# Mutating a minibinder against a TonB C-terminal domain-containing protein

The target is a TonB C-terminal domain-containing protein from Flavobacteriaceae.

Target sequence: MKIPLSILFLLFITTSCQFFETEKISTETFYEEELKTINWNDVDQYPVFASCEQFSDKNEQRDCFSRELISSLSQAAWDSAIGLHQELHDTIWLRIDVSETAELKVREIQIDSALMRTYPLMKQALLDRIDSVKLIAPAYKRGIPVRTEFSLPIVVETESL

Starting binder sequence: MSLEEFKEEIRKLAIKLAEKARENGGKLSKEDAEYFQKKFRELAKKFKKKNKSNKKYPLYYFYVFFKVSKDGKVILHIIYVAPQ

The two are predicted to dock like this:
């Protein structure tokens, strides 16, 4: 069977990645007093992405939900910055809502006008990513599906080296 | 290790990556890519360990992305979430 040269070339290109995704730095929440200041809803089960279905422990569910959501948003921010070389340091605040029917919504996005001018597609890329991710379950409290809300400050720093 | 110290260590490592990419026409070999990815992971583990023992406000998630342009520049993207 003869494999087209263009397909073999594409396979080599995909294995010769020109950018890295380094390991996520997940800081464990080791300071219980500081954990109490984090404004997570008090729920028995957190919202579930399909990739997190194996977890039944509350803390593992929260960590998996947070990891998957932030990974998706980080990838969208990166994809929207491809081809742009301007240096920037800024913070995007997302207030995110998960309904009782497992629908993700952005209730508020605060993004500075300088960032909007530098990366004009980034806001829409983040909003589109939220609309495209799918949950298989909402949060639960006492066996009842409940709404949850939380805020994510996403810091974007770019530097030309 | 403070967040600012960690960012500086990231920057130092990214400069070495940029030098290597410039030597190779704006690309990294698979071996070099794996080497730098390992080094960034080691640095991330060190930062996590130090902040755990220092009782500072934790970073929940931290992503570092690199892009090598055709002219050999390395664009460093740092995306992270921290409690406020």
């Amino acid at each position: 069977m003869k494999i087209p040269l263009s397909i073999l070339f594409l396979l080599f290109i995909t294995t010769s990645c020109q950018f890295f995704e380094t390991e996520k730095i997940s800081t464990e929440t080791f300071y219980e007093e500081e954990l109490k200041t984090i404004n997570w809803n008090d729920v028995d089960q957190y919202p579930v992405f399909a990739s997190c279905e194996q977890f039944s422990d509350k803390n593992e569910q929260r960590d998996c939900f947070s990891r998957e959501l932030i990974s998706s948003l980080s990838q969208a921010a990166w994809d929207s910055a491809i081809g742009l070389h301007q240096e920037l340091h800024d913070t995007i605040w997302l207030r995110i809502d998960v309904s009782e029917t497992a629908e993700l919504k952005v209730r508020e996005i605060q993004i500075d006008s300088a960032l909007m001018r530098t990366y004009p597609l980034m806001k829409q890329a983040l909003l589109d990513r939220i609309d495209s991710v799918k949950l298989i379950a909402p949060a639960y409290k006492r066996g009842i599906p409940v709404r949850t809300e939380f805020s994510l400050p996403i810091v974007v720093e770019t530097e030309s080296l | 290790m403070s967040l600012e110290e960690f960012k500086e260590e990231i920057r130092k490592l990214a400069i070495k990556l940029a030098e290597k990419a410039r030597e190779n026409g704006g690309k990294l070999s698979k071996e070099d890519a794996e080497y730098f990815q390992k080094k960034f992971r080691e640095l991330a583990k060190k930062f996590k360990k130090k902040n755990k023992s220092n009782k500072k406000y934790p970073l929940y998630y931290f992503y570092v992305f690199f892009k090598v342009s055709k002219d050999g520049k390395v664009i460093l993207h740092i995306i992270y979430v921290a409690p406020q």

All structures and binding effects described here are predicted by computation, and none has been measured.

## Trial 1: R41S and S53A

R41S shortens a charged side chain in the binder's second helix, and S53A removes a loop hydroxyl. The starting design, our first parent, has no reliable placement on the target, so neither residue has known partners. The ranking is essentially unchanged. The variant's placement is also uncertain, and both mutations are dropped.

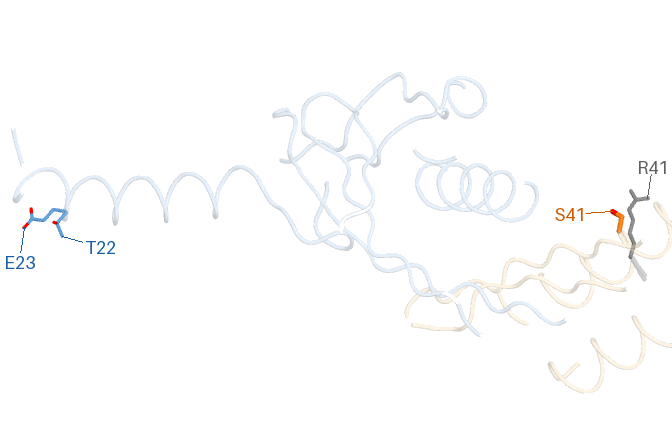
R41S near target T22 and E23, with the old side chain in gray, the new one in orange and target residues in blue. Throughout, dashed lines are the polar contacts of just the one model drawn; a bond that most other predictions lack is treated as absent in the text.

## Trial 2: I78A

Binder I78, in the second strand, has no assignable contacts. Trimming it to alanine ranks worse, and the complex remains unresolved. Alanine favors strands less than isoleucine does, which may matter here.

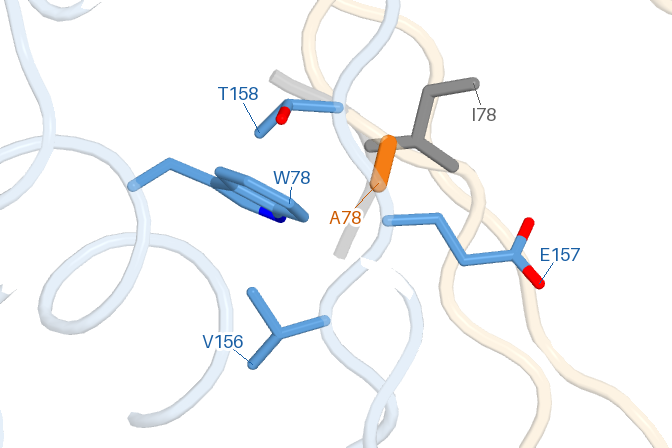
I78A with target W78, V156, E157 and T158.

## Trial 3: L76R

L76R puts a long, charged side chain in the same binder strand, where the leucine's partners are likewise unknown. The variant comes out behind in the prediction. There is still no trustworthy pose to explain why.

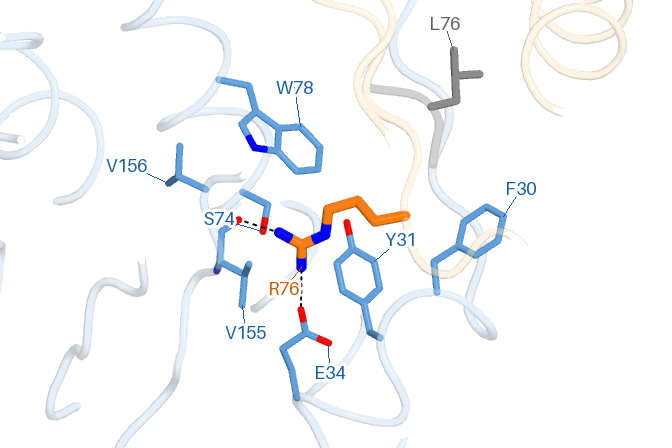
L76R with target F30, Y31, W78 and V155, the old binder laid onto the new pose.

## Trial 4: L76K

Lysine is tried in place of the same leucine. It too ranks worse and leaves the docking uncertain. Both replacements exchange a nonpolar group for a positive charge, suggesting that this position prefers the former.

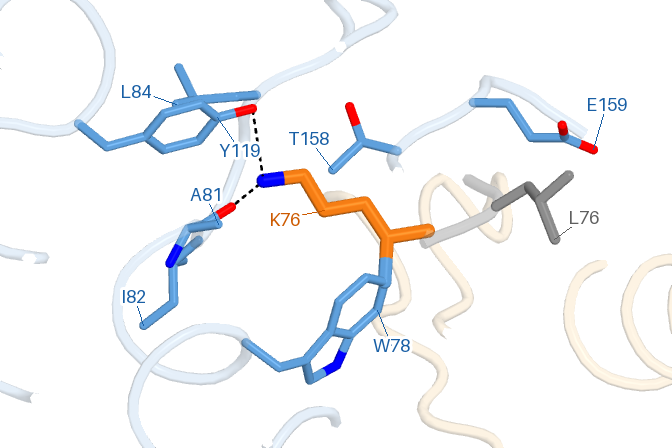
L76K with target W78, A81, T158 and E159.

## Trial 5: Q84Y

The binder's last residue, a glutamine with no established partner, becomes tyrosine. The prediction hardly moves. The ring brings no dependable pose, so the parent stays.

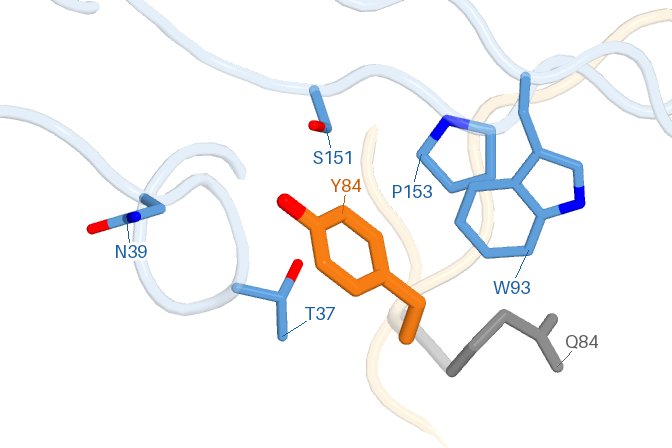
Q84Y with target W93, S151 and P153, the old binder laid onto the new pose.

## Trial 6: K55E

K55E reverses a charge in the loop before the binder's first strand, where contacts are again undefined. Variant and parent rank about level. Neither can be placed reliably, and the lysine remains.

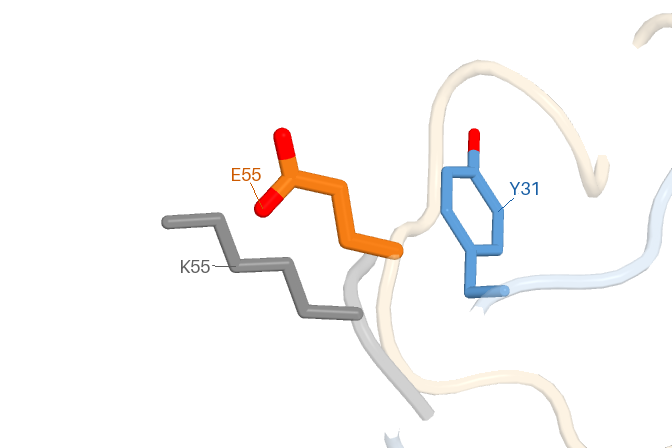
K55E with target Y31.

## Trial 7: Y63M

Y63M replaces a ring in the binder's first strand with a slimmer, flexible side chain. The tyrosine has no contacts that can be trusted. This variant ranks far better and becomes the parent.

The binder now adopts a credible pose, with its M63 lying against E28 on a target strand and W78 on a target helix. Methionine may bend into a space between these elements that a rigid tyrosine fits poorly.

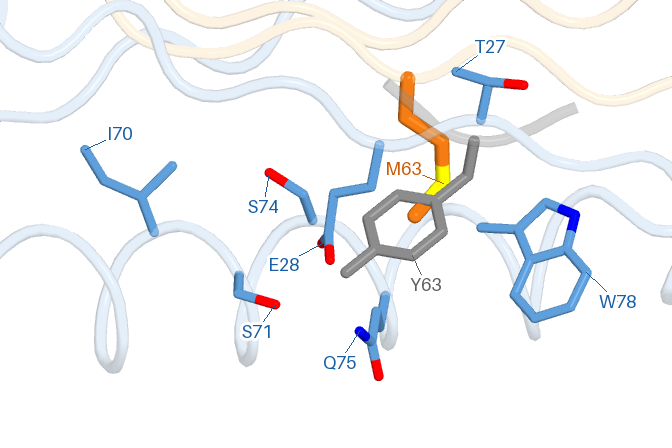
Y63M with target E28, S74, Q75 and W78.

## Trial 8: P58D and L59G

Both mutations fall in the loop leading into the binder's first strand. P58 grazes target E34, while L59 rests against target Y31. The pair comes out far behind and is discarded.

The pose is uncertain again. Glycine removes a hydrophobic contact, aspartate brings negative charge near an acidic stretch of the target, and both loosen the backbone. Any of these could contribute.

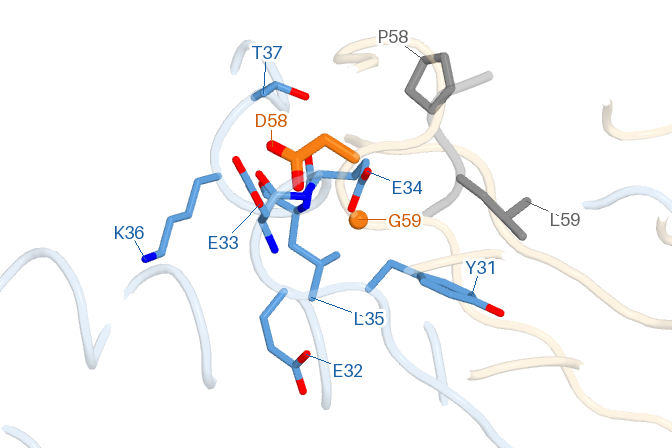
P58D and L59G with target Y31, E32 and E34, the variant laid onto the earlier design's pose.

## Trial 9: F65N

Binder F65, in the first strand, touches target S26 and W78. With asparagine in its place, the design comes out far ahead in the prediction and takes over as parent.

N65 keeps the contact with W78 and hydrogen-bonds to S26. Elsewhere, binder M63 reaches target S74, and binder V68 gains a backbone hydrogen bond with target E23. A smaller, polar side chain probably suits the serine and lets the strands pair further along.

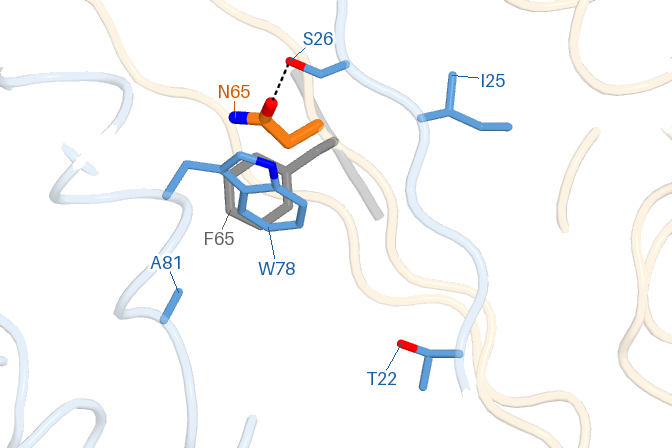
F65N with target I25, S26 and W78.

## Trial 10: A14H and H77M

A14, in the binder's first helix, brushes target L161. H77, in its second strand, sits against target W78, A81, Y119 and T158, hydrogen-bonding to the last two. Mutating both makes little difference to the ranking, and the parent is retained.

H14 contacts target E159, S160 and L161. M77 gives up the hydrogen bonds but keeps those neighbors and adds target V156. The hydrogen bonds gained in trial 9 disappear. The two mutations could be individually neutral or could offset each other.

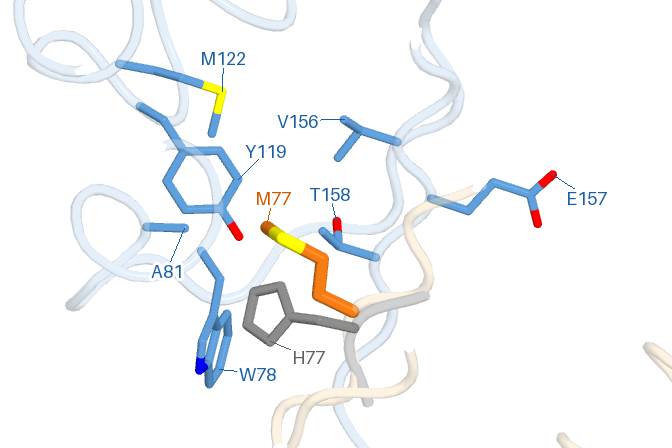
H77M with target W78, A81, Y119, V156 and T158.

## Trial 11: M63T

In the current parent, binder M63 nestles against target E28, S74 and Q75. Substituting the short, branched threonine ranks far worse.

The binder shifts, leaving T63 only glancing contact with target K24, I25 and S26. The binder's helices also lose contacts with target I25, S26 and E157. Together with trial 7, this suggests that position 63 needs both reach and flexibility.

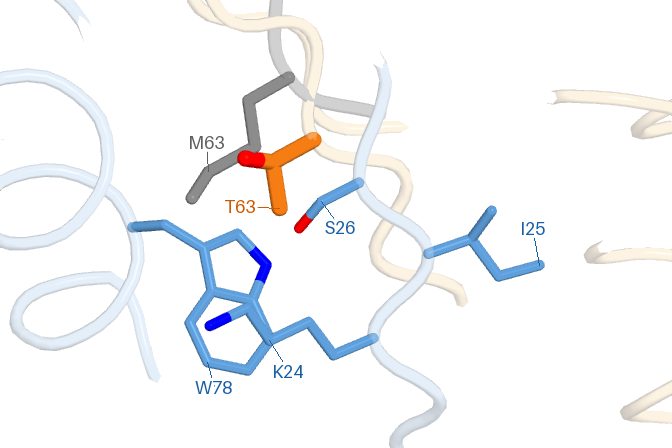
M63T with target K24, I25, S26 and W78, the old binder laid onto the new pose.

## Trial 12: Y61A and I78R

Binder Y61, in the first strand, hydrogen-bonds to target E28 and lies against F30, I70, S71 and S74. Binder I78 pairs through its backbone with target E157. The double mutant falls far behind the parent.

The pose moves, and A61 retains only target I70. R78 keeps the backbone pairing and forms salt bridges with target E157 and E159, which are not enough to compensate. Losing the well-embedded tyrosine is a plausible cause, but neither mutation is tested alone.

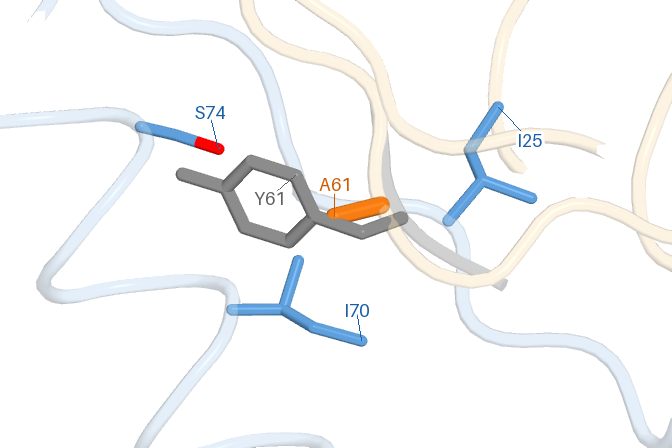
Y61A with target I25, I70 and S74, the old binder laid onto the new pose.

## Trial 13: A14H

A14H is now made by itself, replacing the alanine that just reaches target L161. The design ranks worse.

H14 again meets target E159, S160 and L161, but contacts are lost from binder K7 to target E157, M63 to E28, and V68 to E23. The larger residue may disturb the fit elsewhere. Since trial 10 differs only by H77M and holds level, that methionine appears helpful, at least alongside H14.

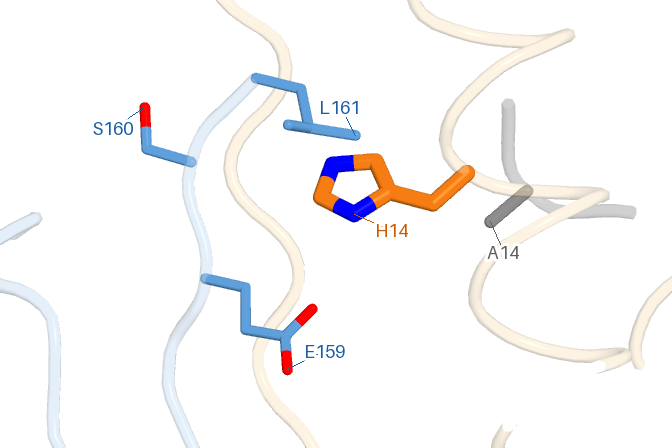
A14H with target E159, S160 and L161.

## Trial 14: F62M and H77M

Binder F62, in the first strand, forms a backbone hydrogen bond with target T29. H77 has its polar and packing contacts around target Y119 and T158. With methionine at both positions, the design ranks better and becomes the parent.

M62 preserves the backbone bond. M77 lies among target W78, A81, Y119, V156 and T158, and binder Y80 gains contact with target E157. This largely hydrophobic pocket may value packing above histidine's hydrogen bonds. That agrees with trials 10 and 13, although the share due to F62M is unknown.

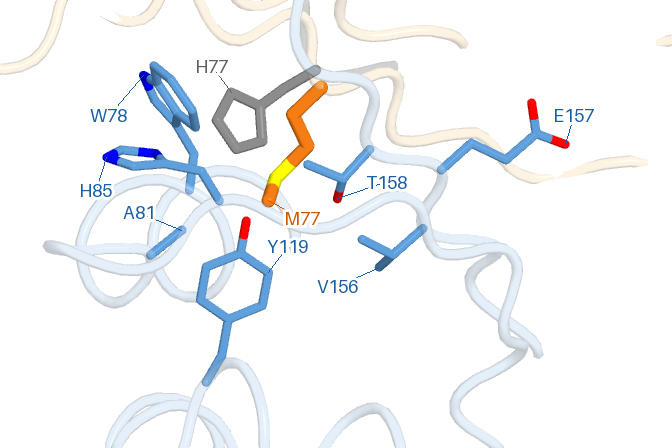
H77M with target W78, A81, Y119, V156 and T158.

## Trial 15: A14H and I75T

A14H is combined with a polar substitution in the binder's second strand. In the parent, A14 skims target L161 and I75 leans on target H85. The variant comes out far behind in the prediction.

H14 touches the target's last three residues, and T75 trades H85 for a hydrogen bond to target S160. Binder K7 and R11 lose their packing against target E157 and E159, and binder K30 loses its backbone bond to target F20. The cost cannot be assigned from this pair alone.

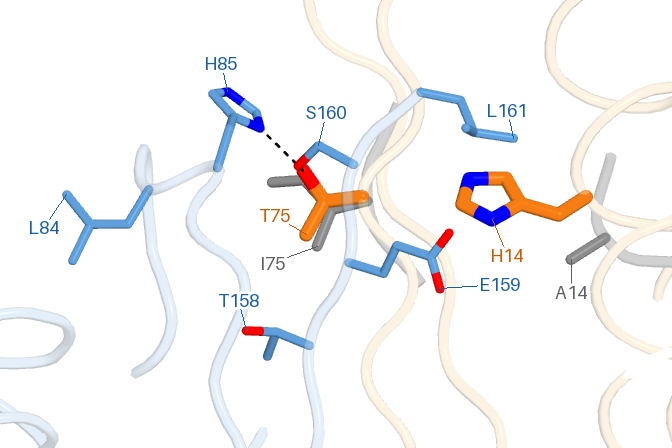
I75T and A14H with target H85, E159, S160 and L161.

## Trial 16: A14H

The alanine beside target L161 is again changed alone, this time in the parent carrying M62 and M77. The result ranks far worse.

Here H14 makes only faint contact with L161. Binder K27, L28 and K30 lose their hold on target E21, T22 and F20, respectively. Local contacts do not explain this, but histidine shows no benefit in either parent, so a small residue seems preferable. I75T is evidently not needed for a drop like that in trial 15.

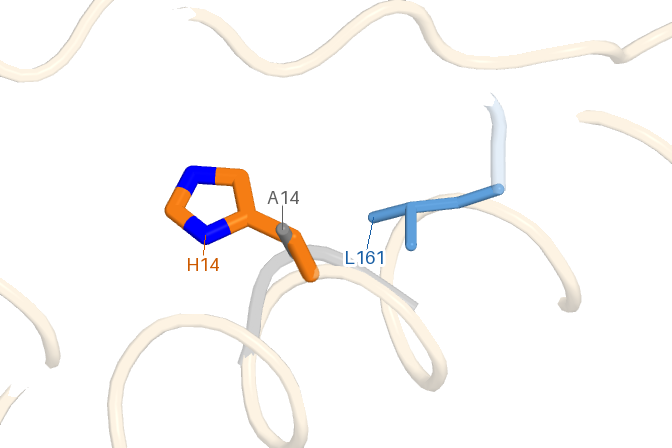
A14H with target L161.

## Trial 17: V81I

Binder V81, in the second strand, fits against target L152 and I154. Isoleucine adds a single carbon. The design comes out far behind, and the valine stays.

I81 additionally touches target I70 and P153, but the binder shifts and loses its contacts with target F20, E21 and T22. The site is probably already full, so extra bulk displaces the binder.

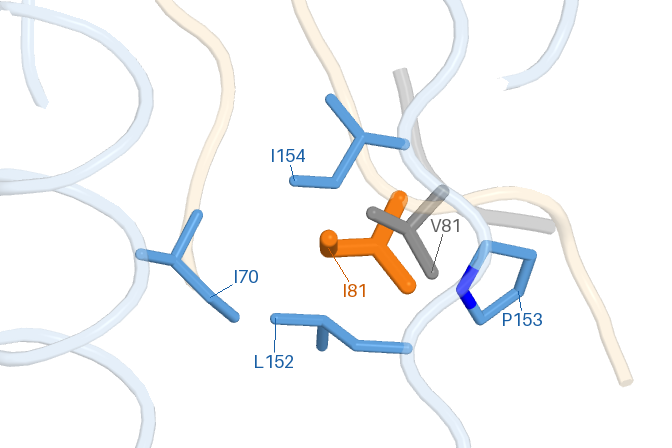
V81I with target I70, L152, P153 and I154.

## The final design

The best design is the one from trial 14, carrying F62M, Y63M, F65N and H77M. It ranks far better than the start, and its interface is predicted with confidence.

Final binder sequence: MSLEEFKEEIRKLAIKLAEKARENGGKLSKEDAEYFQKKFRELAKKFKKKNKSNKKYPLYYMMVNFKVSKDGKVILMIIYVAPQ

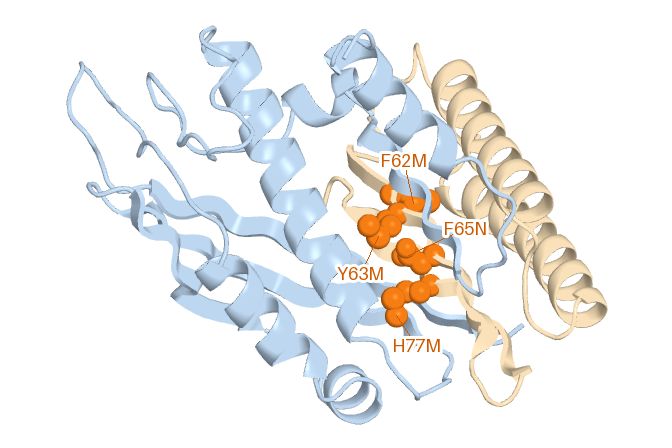
The final complex, with the target in pale blue, the binder in pale orange and the mutated side chains as orange spheres.

## What this target wants from a binder

The predictions favor a binder that pairs backbones with two stretches of the target. Binder positions 60 to 68 run along target E23 to Y31, and positions 74 to 80 along V155 to L161. Around this core, binder K7, R11 and K48 form salt bridges with target E157, E159 and E32, while binder L28 and K30 hold the backbone of target T22 and F20.

Toward the target helix bearing S74 and W78, side-chain shape matters. The predictions favor flexible methionine at binder position 63, a small polar asparagine at 65 to bond with target S26, and probably methionine at 77. They also support keeping leucine at 76, isoleucine at 78 and valine at 81. With less certainty, because they change only in pairs, P58, L59 and Y61 are worth preserving.

The changes to avoid, by these predictions, are tyrosine or threonine at binder position 63, phenylalanine at 65, positive charge at 76, alanine at 78, and added bulk at 14 or 81. Several such variants gain local contacts while losing others far away, so each mutation is best judged across the whole modelled interface.